The starting design is an antibody Fv that sits on a largely helical surface of photosystem I assembly protein Ycf3 from Clostridium. All structures are computed, as is every judgement that a mutation strengthens or weakens binding; nothing is measured.

Target, possibly a single domain: MDSELDKYKKMIAKNPKDPKINSWIGNYYKKNNDFIKALKYYKKAFEVDSYNHYYCKFIGDIYEKLGDLNKAQNYYKKAVNLENFEMDQGLTKYLDAIKDKPNDAKGYFLLGSYYERYKRYEKSLK

Starting design: VH: EVQLVQSGAEVKKPGASVKVSCKASGYTFTNYQIHWVRQAPGQGLEWIGGIAPRFGIAKYRRKFQGRVTMTADTSTSTVYMELSSLRSEDTAVYYCTRTRFLNGDLTLDYWGQGTLVTVSS VL: DVQVTQSPSSLSASVGDRVTITCRSSQSLLQGINPNSLSWYLHKPGKAPQLLIYGISNRASGVPDRFSGSGSGTDFTLTISSLQPEDFATYYCLQLAVFPWTFGQGTKVEIK

Co-folded model of the target and the binder:
Amino acid sequence: MDSELDKYKKMIAKNPKDPKINSWIGNYYKKNNDFIKALKYYKKAFEVDSYNHYYCKFIGDIYEKLGDLNKAQNYYKKAVNLENFEMDQGLTKYLDAIKDKPNDAKGYFLLGSYYERYKRYEKSLK
Amino acid sequence: EVQLVQSGAEVKKPGASVKVSCKASGYTFTNYQIHWVRQAPGQGLEWIGGIAPRFGIAKYRRKFQGRVTMTADTSTSTVYMELSSLRSEDTAVYYCTRTRFLNGDLTLDYWGQGTLVTVSS
Amino acid sequence: DVQVTQSPSSLSASVGDRVTITCRSSQSLLQGINPNSLSWYLHKPGKAPQLLIYGISNRASGVPDRFSGSGSGTDFTLTISSLQPEDFATYYCLQLAVFPWTFGQGTKVEIK
């Protein structure tokens, strides 16, 4: 556990703004119930990669642990919005794949799978 | 034929708001996102944000968060971008543009003609 | 945020010259959700930007063969093999691999 943190601190010293490394440090502190430090490092990750719904969700999780349910809900809403925006873009990708290759069954299978996920997200927003 | 037709030029005072429209035609409006890009005089192109019309979901560049709102009206195939608390630095030509995946790669294939917004005292 | 740096910022060339414009991203675009989504645009005053190249190296429909794109990861190049009078413009690269989407600062090409 201490050697894991020492490894991450060595890595972050070389690249202090790397959002992945900061998120890993956040995970370490979360596992050890240091939610204040976990929040600090998740926010560092999200500051650099502010369109990443995972970091946004992780911040929401920490605020929930800290009992700030209003902030937790606001970050969860932001995380859902970010994820849904990416899913809509993915839908466009498969619609365009079918448009470009209308006889390729692969595009239709991928689109169908994506619609099922998308419908589940649409329902969850209601 | 895909077209994006924008509303006309606007002159605004500092502190006001502007709402620019972008009417899409020639494709299924809800299948594609519309994004906004601006160019201030003597400056390069800058991405502002975009909207997914199907759900009315928008994503904004951080520097515009809190000042920009994008909406879509699917009954008229029109997207709106509203920018509030205008400053002289917001003087620019504003373009709407459509996302497209070509051979699996994302690009912006069609652009509106641009809308000049001038912010001056 | 991924910074995208173009060079040169401006150049002057004669008709028929080979012109090369480079674009460098501060992070590899291969790690983005749209990893090959690097586009090049031509922009003339008073007109909308025009798509030239998408997906690093693919010419958009109607774009002359003298335009080509290449590169990978962090380093990308637009080449105009034989410059024509209508090619004077400002050229931009745009990365669409990760949000926020970022343009290079532009390269103004002036014809002597």

Binder residues carry H: (heavy chain) or L: (light chain), target residues have no prefix, and numbering is sequential along each chain. The heavy chain supplies most of the interface. CDR-H1 and CDR-H2 surround Phe85 and Asp88, while CDR-H3 lies along the stretch from Gln89 to Asp100. CDR-L3 and the heavy framework meet Tyr51 in a target loop. Each design is built on, and compared with, the best so far, called the template.

## Design 1

The H:Gln33Phe + H:His35Trp variant is predicted to bind the target much more weakly. In the template, both positions touch Phe85, and H:Gln33 hydrogen-bonds to Asp88, Gln89 and the Phe85 backbone. The variant has no reliable pose. Crowding and lost polar contacts are plausible causes, but the two mutations cannot be separated.

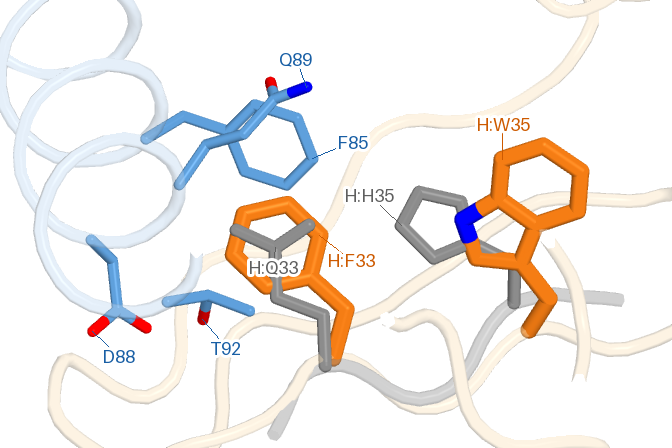
H:Gln33Phe + H:His35Trp near Phe85, Asp88, Gln89 and Thr92, with old side chains gray, new ones orange and target residues blue. Throughout, dashed lines are the polar contacts of just the one model drawn; the text follows the consensus of the predictions, so the two can differ.

## Design 2

For H:Ala52Ser, the prediction is better binding. Alanine rests against Phe85 and Asp88, whereas serine hydrogen-bonds to Asp88. Nearby, H:Arg54 leaves Tyr118 for a salt bridge with Asp88 and contact with Leu91, and H:Phe55 loses Glu122. A small hydroxyl donor appears to suit the carboxylate. This design becomes the template.

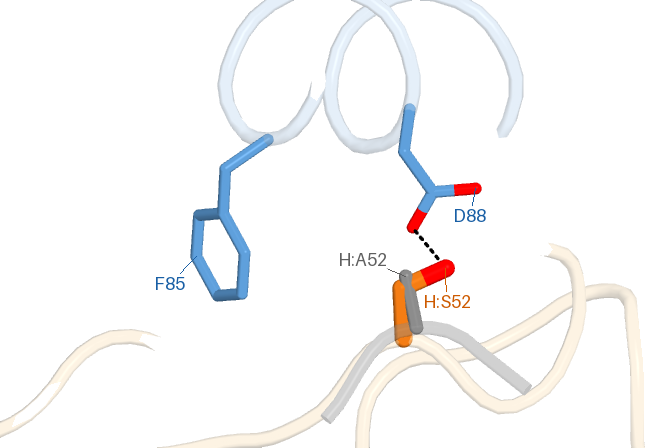
H:Ala52Ser beside target Phe85 and Asp88.

## Design 3

With H:Ser52Lys + H:Ile57Val, computed binding falls sharply. The mutations remove the hydroxyl that bonds to Asp88 and shorten a side chain lying against Asn84 and Phe85. The variant cannot be placed with confidence. Lysine may be too long despite its complementary charge, although its effect is not isolated.

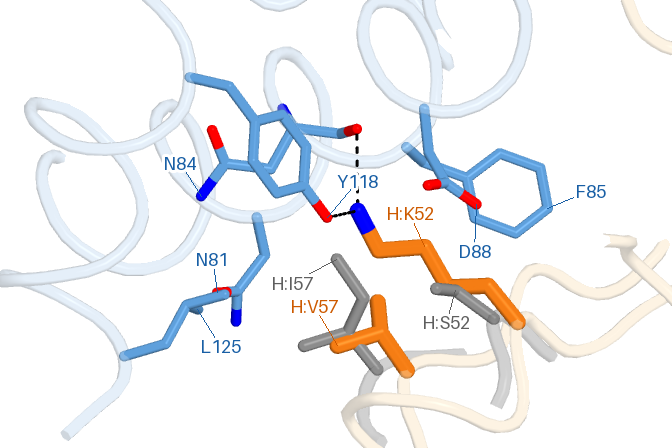
H:Ser52Lys + H:Ile57Val among target residues including Asn84, Phe85 and Asp88.

## Design 4

H:Arg54Tyr + L:Phe99Leu, placed in the template, shifts predicted binding unfavorably. The binder adopts a different pose. Position H:54 gives up Leu91 and the Asp88 salt bridge, and the tyrosine instead meets Asp18, Pro19 and Lys20, hydrogen-bonding to Asp18. L:Leu99 keeps the phenylalanine's partners, Tyr51 and Phe85. Neither mutation can be blamed individually.

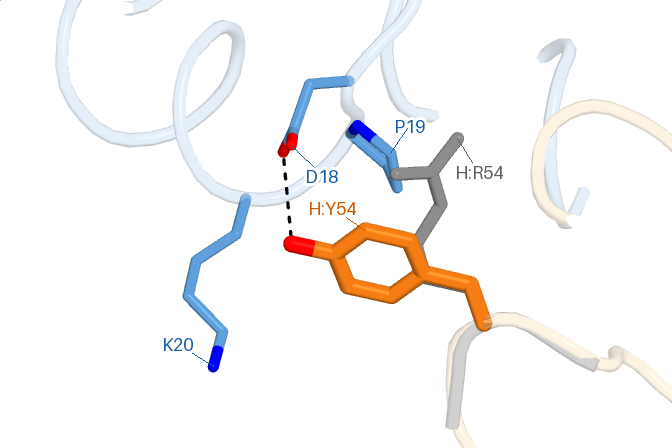
H:Arg54Tyr near target Asp18, Pro19 and Lys20, with the old binder overlaid on the new pose.

## Design 5

For L:Pro100Phe, the direction of modelled binding is steeply downward. Both residues touch Tyr51, but the variant loses the hydrogen bond from H:Gln33 to the Phe85 backbone and that between the H:Arg62 backbone and Tyr51. Replacing a compact, rigid proline with a bulky ring may disturb the neighboring heavy chain.

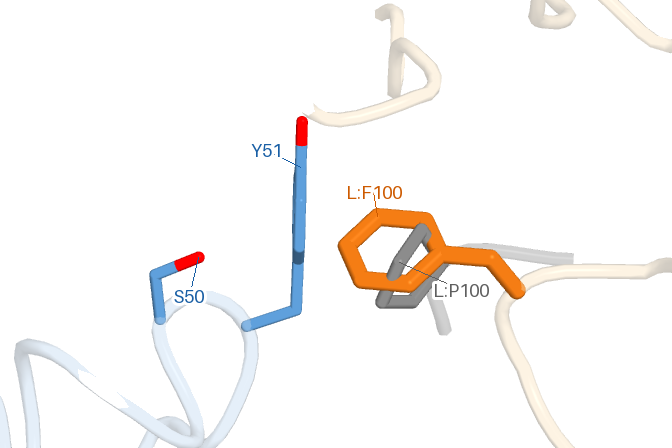
L:Pro100Phe beside target Ser50 and Tyr51.

## Design 6

Overall, the H:Phe101Tyr variant is expected to bind more weakly. Tyrosine retains contact with Thr92, Lys93 and Asp96, including the backbone hydrogen bond to Asp96. It loses Gln89, which L:Phe99 now touches. The added hydroxyl finds no target partner in this model and may shed water without compensation.

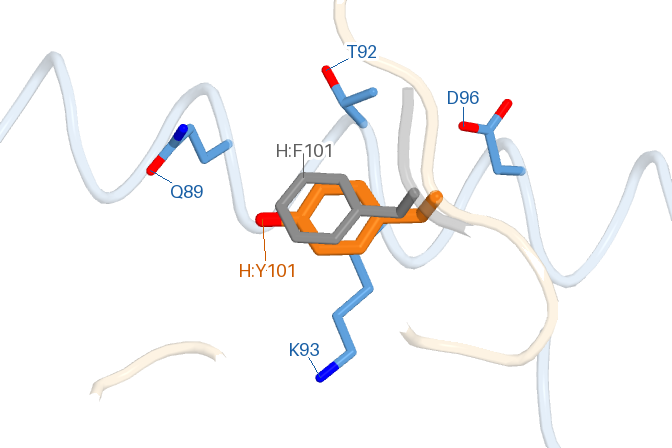
H:Phe101Tyr with target Gln89, Thr92, Lys93 and Asp96.

## Design 7

The prediction for H:Arg54His is far worse binding. Arginine pairs with Asp88 and leans on Leu91, while the histidine variant yields no dependable pose. A shorter, mostly neutral side chain probably cannot replace the salt bridge in this template.

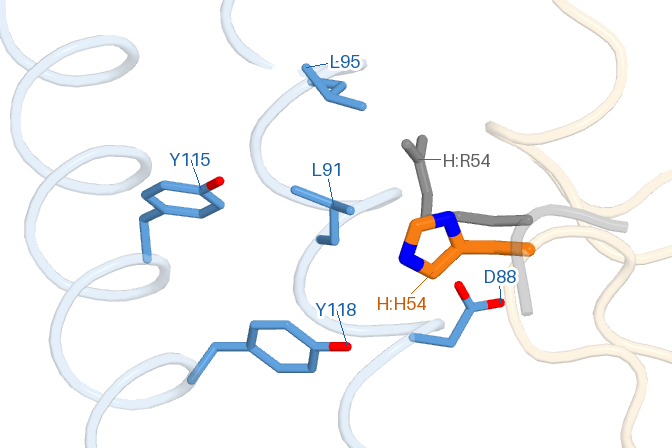
H:Arg54His among target residues including Asp88, Leu91 and Tyr118.

## Design 8

When H:Gln33Leu + H:Ala58Thr is introduced, predicted binding drops greatly. No trustworthy pose emerges. Leucine cannot reproduce the glutamine's hydrogen bonds to Phe85, Asp88 and Gln89. H:Ala58 bonds to Asn81 through its backbone, which threonine could in principle also do. Position H:33 is therefore the likelier cause, though this remains an inference.

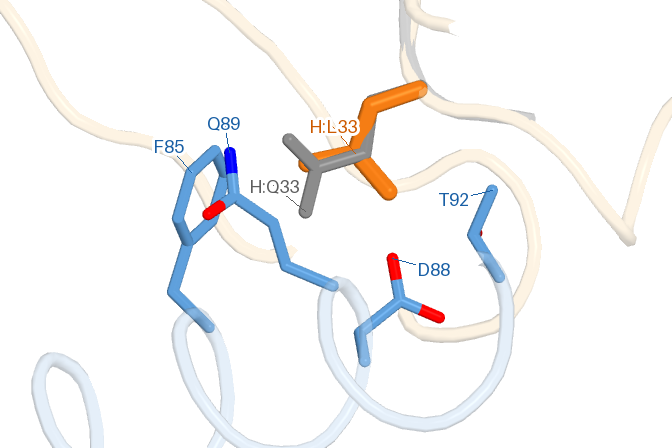
H:Gln33Leu near target Phe85, Asp88, Gln89 and Thr92, with the variant overlaid on the template's pose.

## Design 9

Placing H:Arg54Ser in the template moves computed binding in a strongly unfavorable direction. Serine still hydrogen-bonds to Asp88, but the salt bridge and the Leu91 contact disappear. A small neutral donor seems a poor substitute for the charge and reach of arginine.

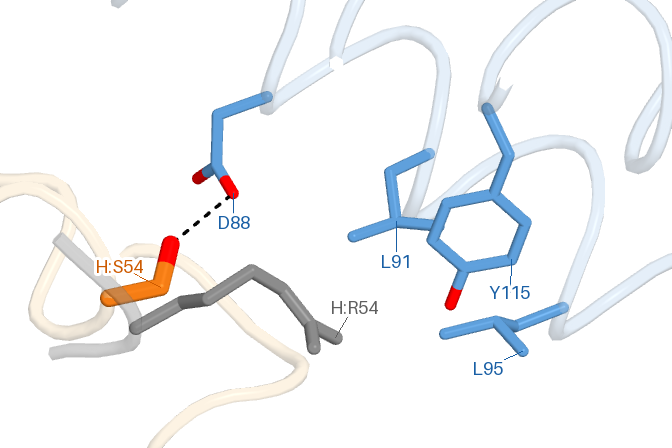
H:Arg54Ser with target Asp88, Leu91, Leu95 and Tyr115.

## Design 10

With H:Ile57Ala, the predicted trend in binding is upward. Alanine keeps the isoleucine's contacts with Asn84 and Phe85 and adds Asn81. Elsewhere, H:Lys59 gains a salt bridge with Glu86, H:Phe55 reaches Asn84, and H:Arg54 settles against Asp88. The smaller side chain may let CDR-H2 sit closer to the helix. The template now carries H:Ala52Ser + H:Ile57Ala.

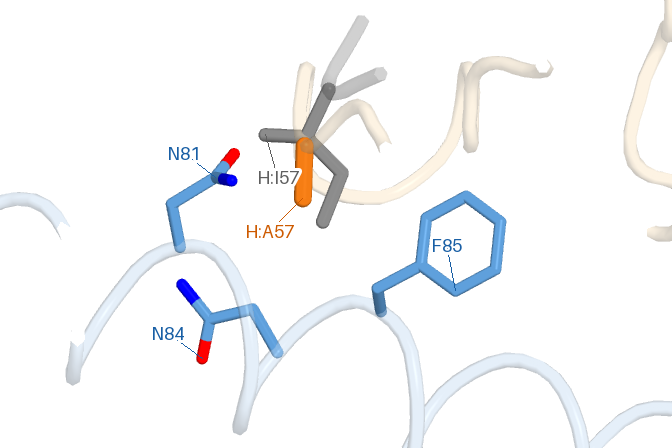
H:Ile57Ala beside target Asn81, Asn84 and Phe85.

## Design 11

The H:Tyr32Asn variant is modelled as binding far more weakly. Tyrosine lies against Thr92 and Asp96 and hydrogen-bonds to the latter. In the variant the pose changes, and asparagine only grazes Val48, Ser50 and Tyr51. The ring and its hydroxyl likely help hold the binder in register.

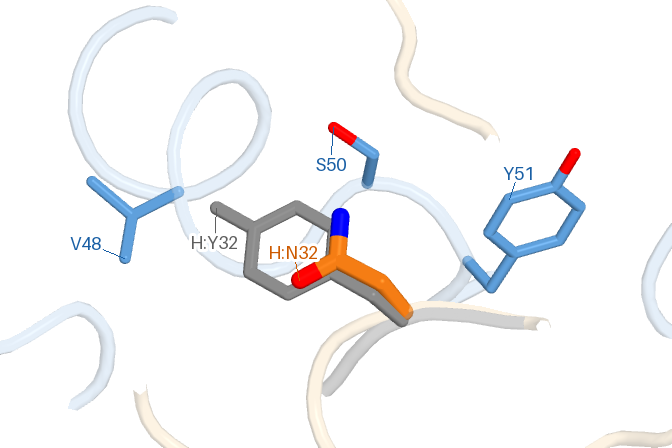
H:Tyr32Asn near target Val48, Ser50 and Tyr51, with the old binder overlaid on the new pose.

## Design 12

For H:Ser52Arg, the computed result is much worse binding. The serine that bonds to Asp88 is gone, and no convincing pose is found. Together with the lysine in design 3, this suggests that size matters more here than opposite charge.

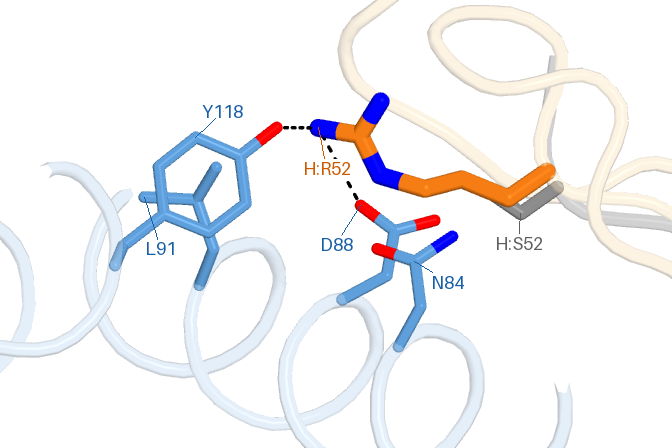
H:Ser52Arg with target Asn84, Asp88, Leu91 and Tyr118.

## Design 13

If H:Arg54His + H:Phe101Tyr is introduced, predicted binding rises. Histidine trades Leu91 and the Asp88 salt bridge for packing and a hydrogen bond with Tyr118. H:Tyr101 keeps the phenylalanine's contacts and adds Gln89, to which it hydrogen-bonds. H:Ser52 gains Phe85, and H:Phe55 gains Tyr121 and a backbone hydrogen bond to Asp88, while H:Gln33 loses its hydrogen bonds to Asp88 and Gln89.

Each mutation alone lowers predicted binding in designs 6 and 7, but those designs lack H:Ile57Ala. The reversal could thus reflect the pairing, the altered background or both. Both mutations enter the template.

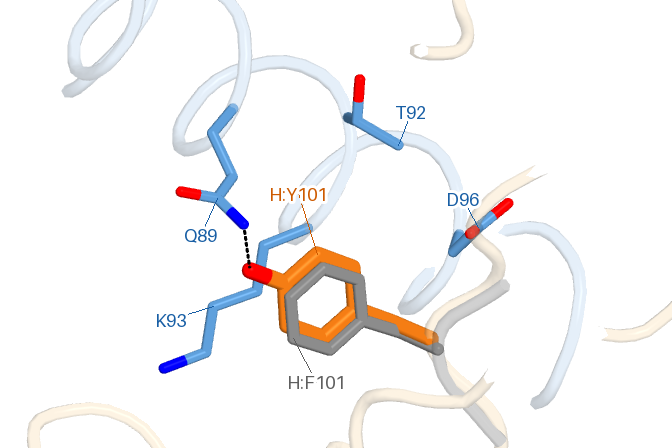
H:Phe101Tyr beside target Gln89, Thr92, Lys93 and Asp96.

## Design 14

H:Phe55Leu, placed in the template, causes a large unfavorable shift in predicted binding. Leucine holds on to Asn84 and Asp88 but loses Tyr118, Tyr121, Glu122 and Leu125. The hydrogen bond from H:His54 to Tyr118 also goes, as does the contact of H:Ser52 with Phe85. The aromatic ring appears to bridge two helical segments that leucine cannot span.

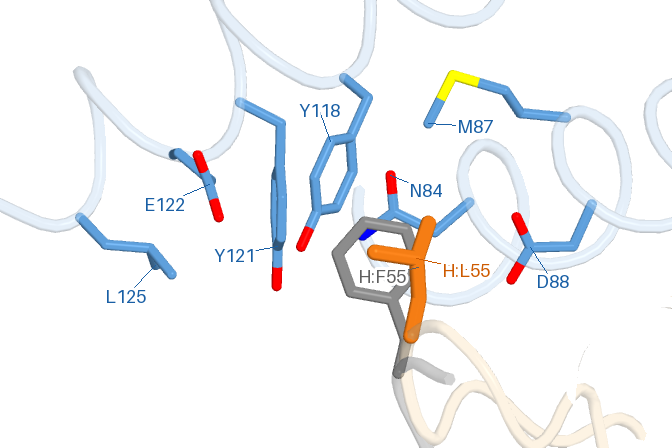
H:Phe55Leu among target residues including Asn84, Asp88, Tyr118, Tyr121, Glu122 and Leu125.

## Final design and target preferences

The best overall is design 13, which carries H:Ala52Ser + H:Arg54His + H:Ile57Ala + H:Phe101Tyr. It is predicted to bind far better than the starting design, with moderate confidence in the modelled interface.

Final design: VH: EVQLVQSGAEVKKPGASVKVSCKASGYTFTNYQIHWVRQAPGQGLEWIGGISPHFGAAKYRRKFQGRVTMTADTSTSTVYMELSSLRSEDTAVYYCTRTRYLNGDLTLDYWGQGTLVTVSS VL: DVQVTQSPSSLSASVGDRVTITCRSSQSLLQGINPNSLSWYLHKPGKAPQLLIYGISNRASGVPDRFSGSGSGTDFTLTISSLQPEDFATYYCLQLAVFPWTFGQGTKVEIK

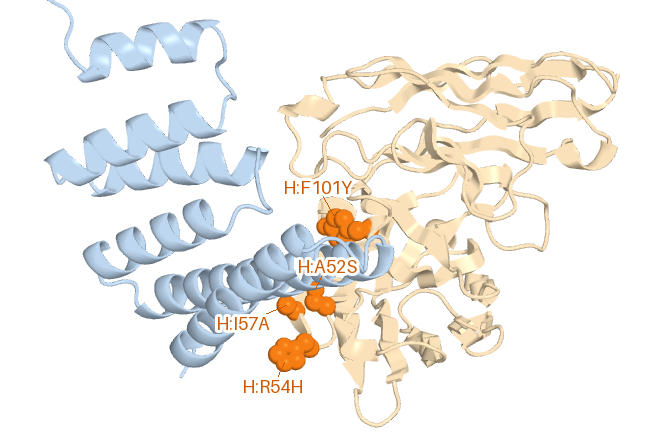
The whole final complex, with the target pale blue, the binder pale orange and side chains that differ from the start as orange spheres.

The predictions favor aromatic side chains along the target helices: H:Tyr32 at Thr92 and Asp96, a ring at H:101 over Gln89 to Asp96, and H:Phe55 linking Asn84 and Asp88 to the Tyr118 to Leu125 segment. They also favor small residues in CDR-H2, namely serine at H:52 beside Asp88 and alanine at H:57 beside Phe85. In the final model, H:Lys59 pairs with Glu86, H:Arg100 pairs with Asp96 and Asp100, and L:Phe99 covers Tyr51 and Phe85, though none is varied alone.

The preferences at H:54 and H:101 depend on context. Arginine and phenylalanine prevail over the single replacements tried, whereas histidine and tyrosine are favored together alongside H:Ala57. The predictions argue against long basic residues at H:52, serine at H:54, removing the ring at H:32 or H:55, and phenylalanine in place of L:Pro100. Hydrophobic replacements for H:Gln33 also look unfavorable, although that evidence comes only from paired mutations.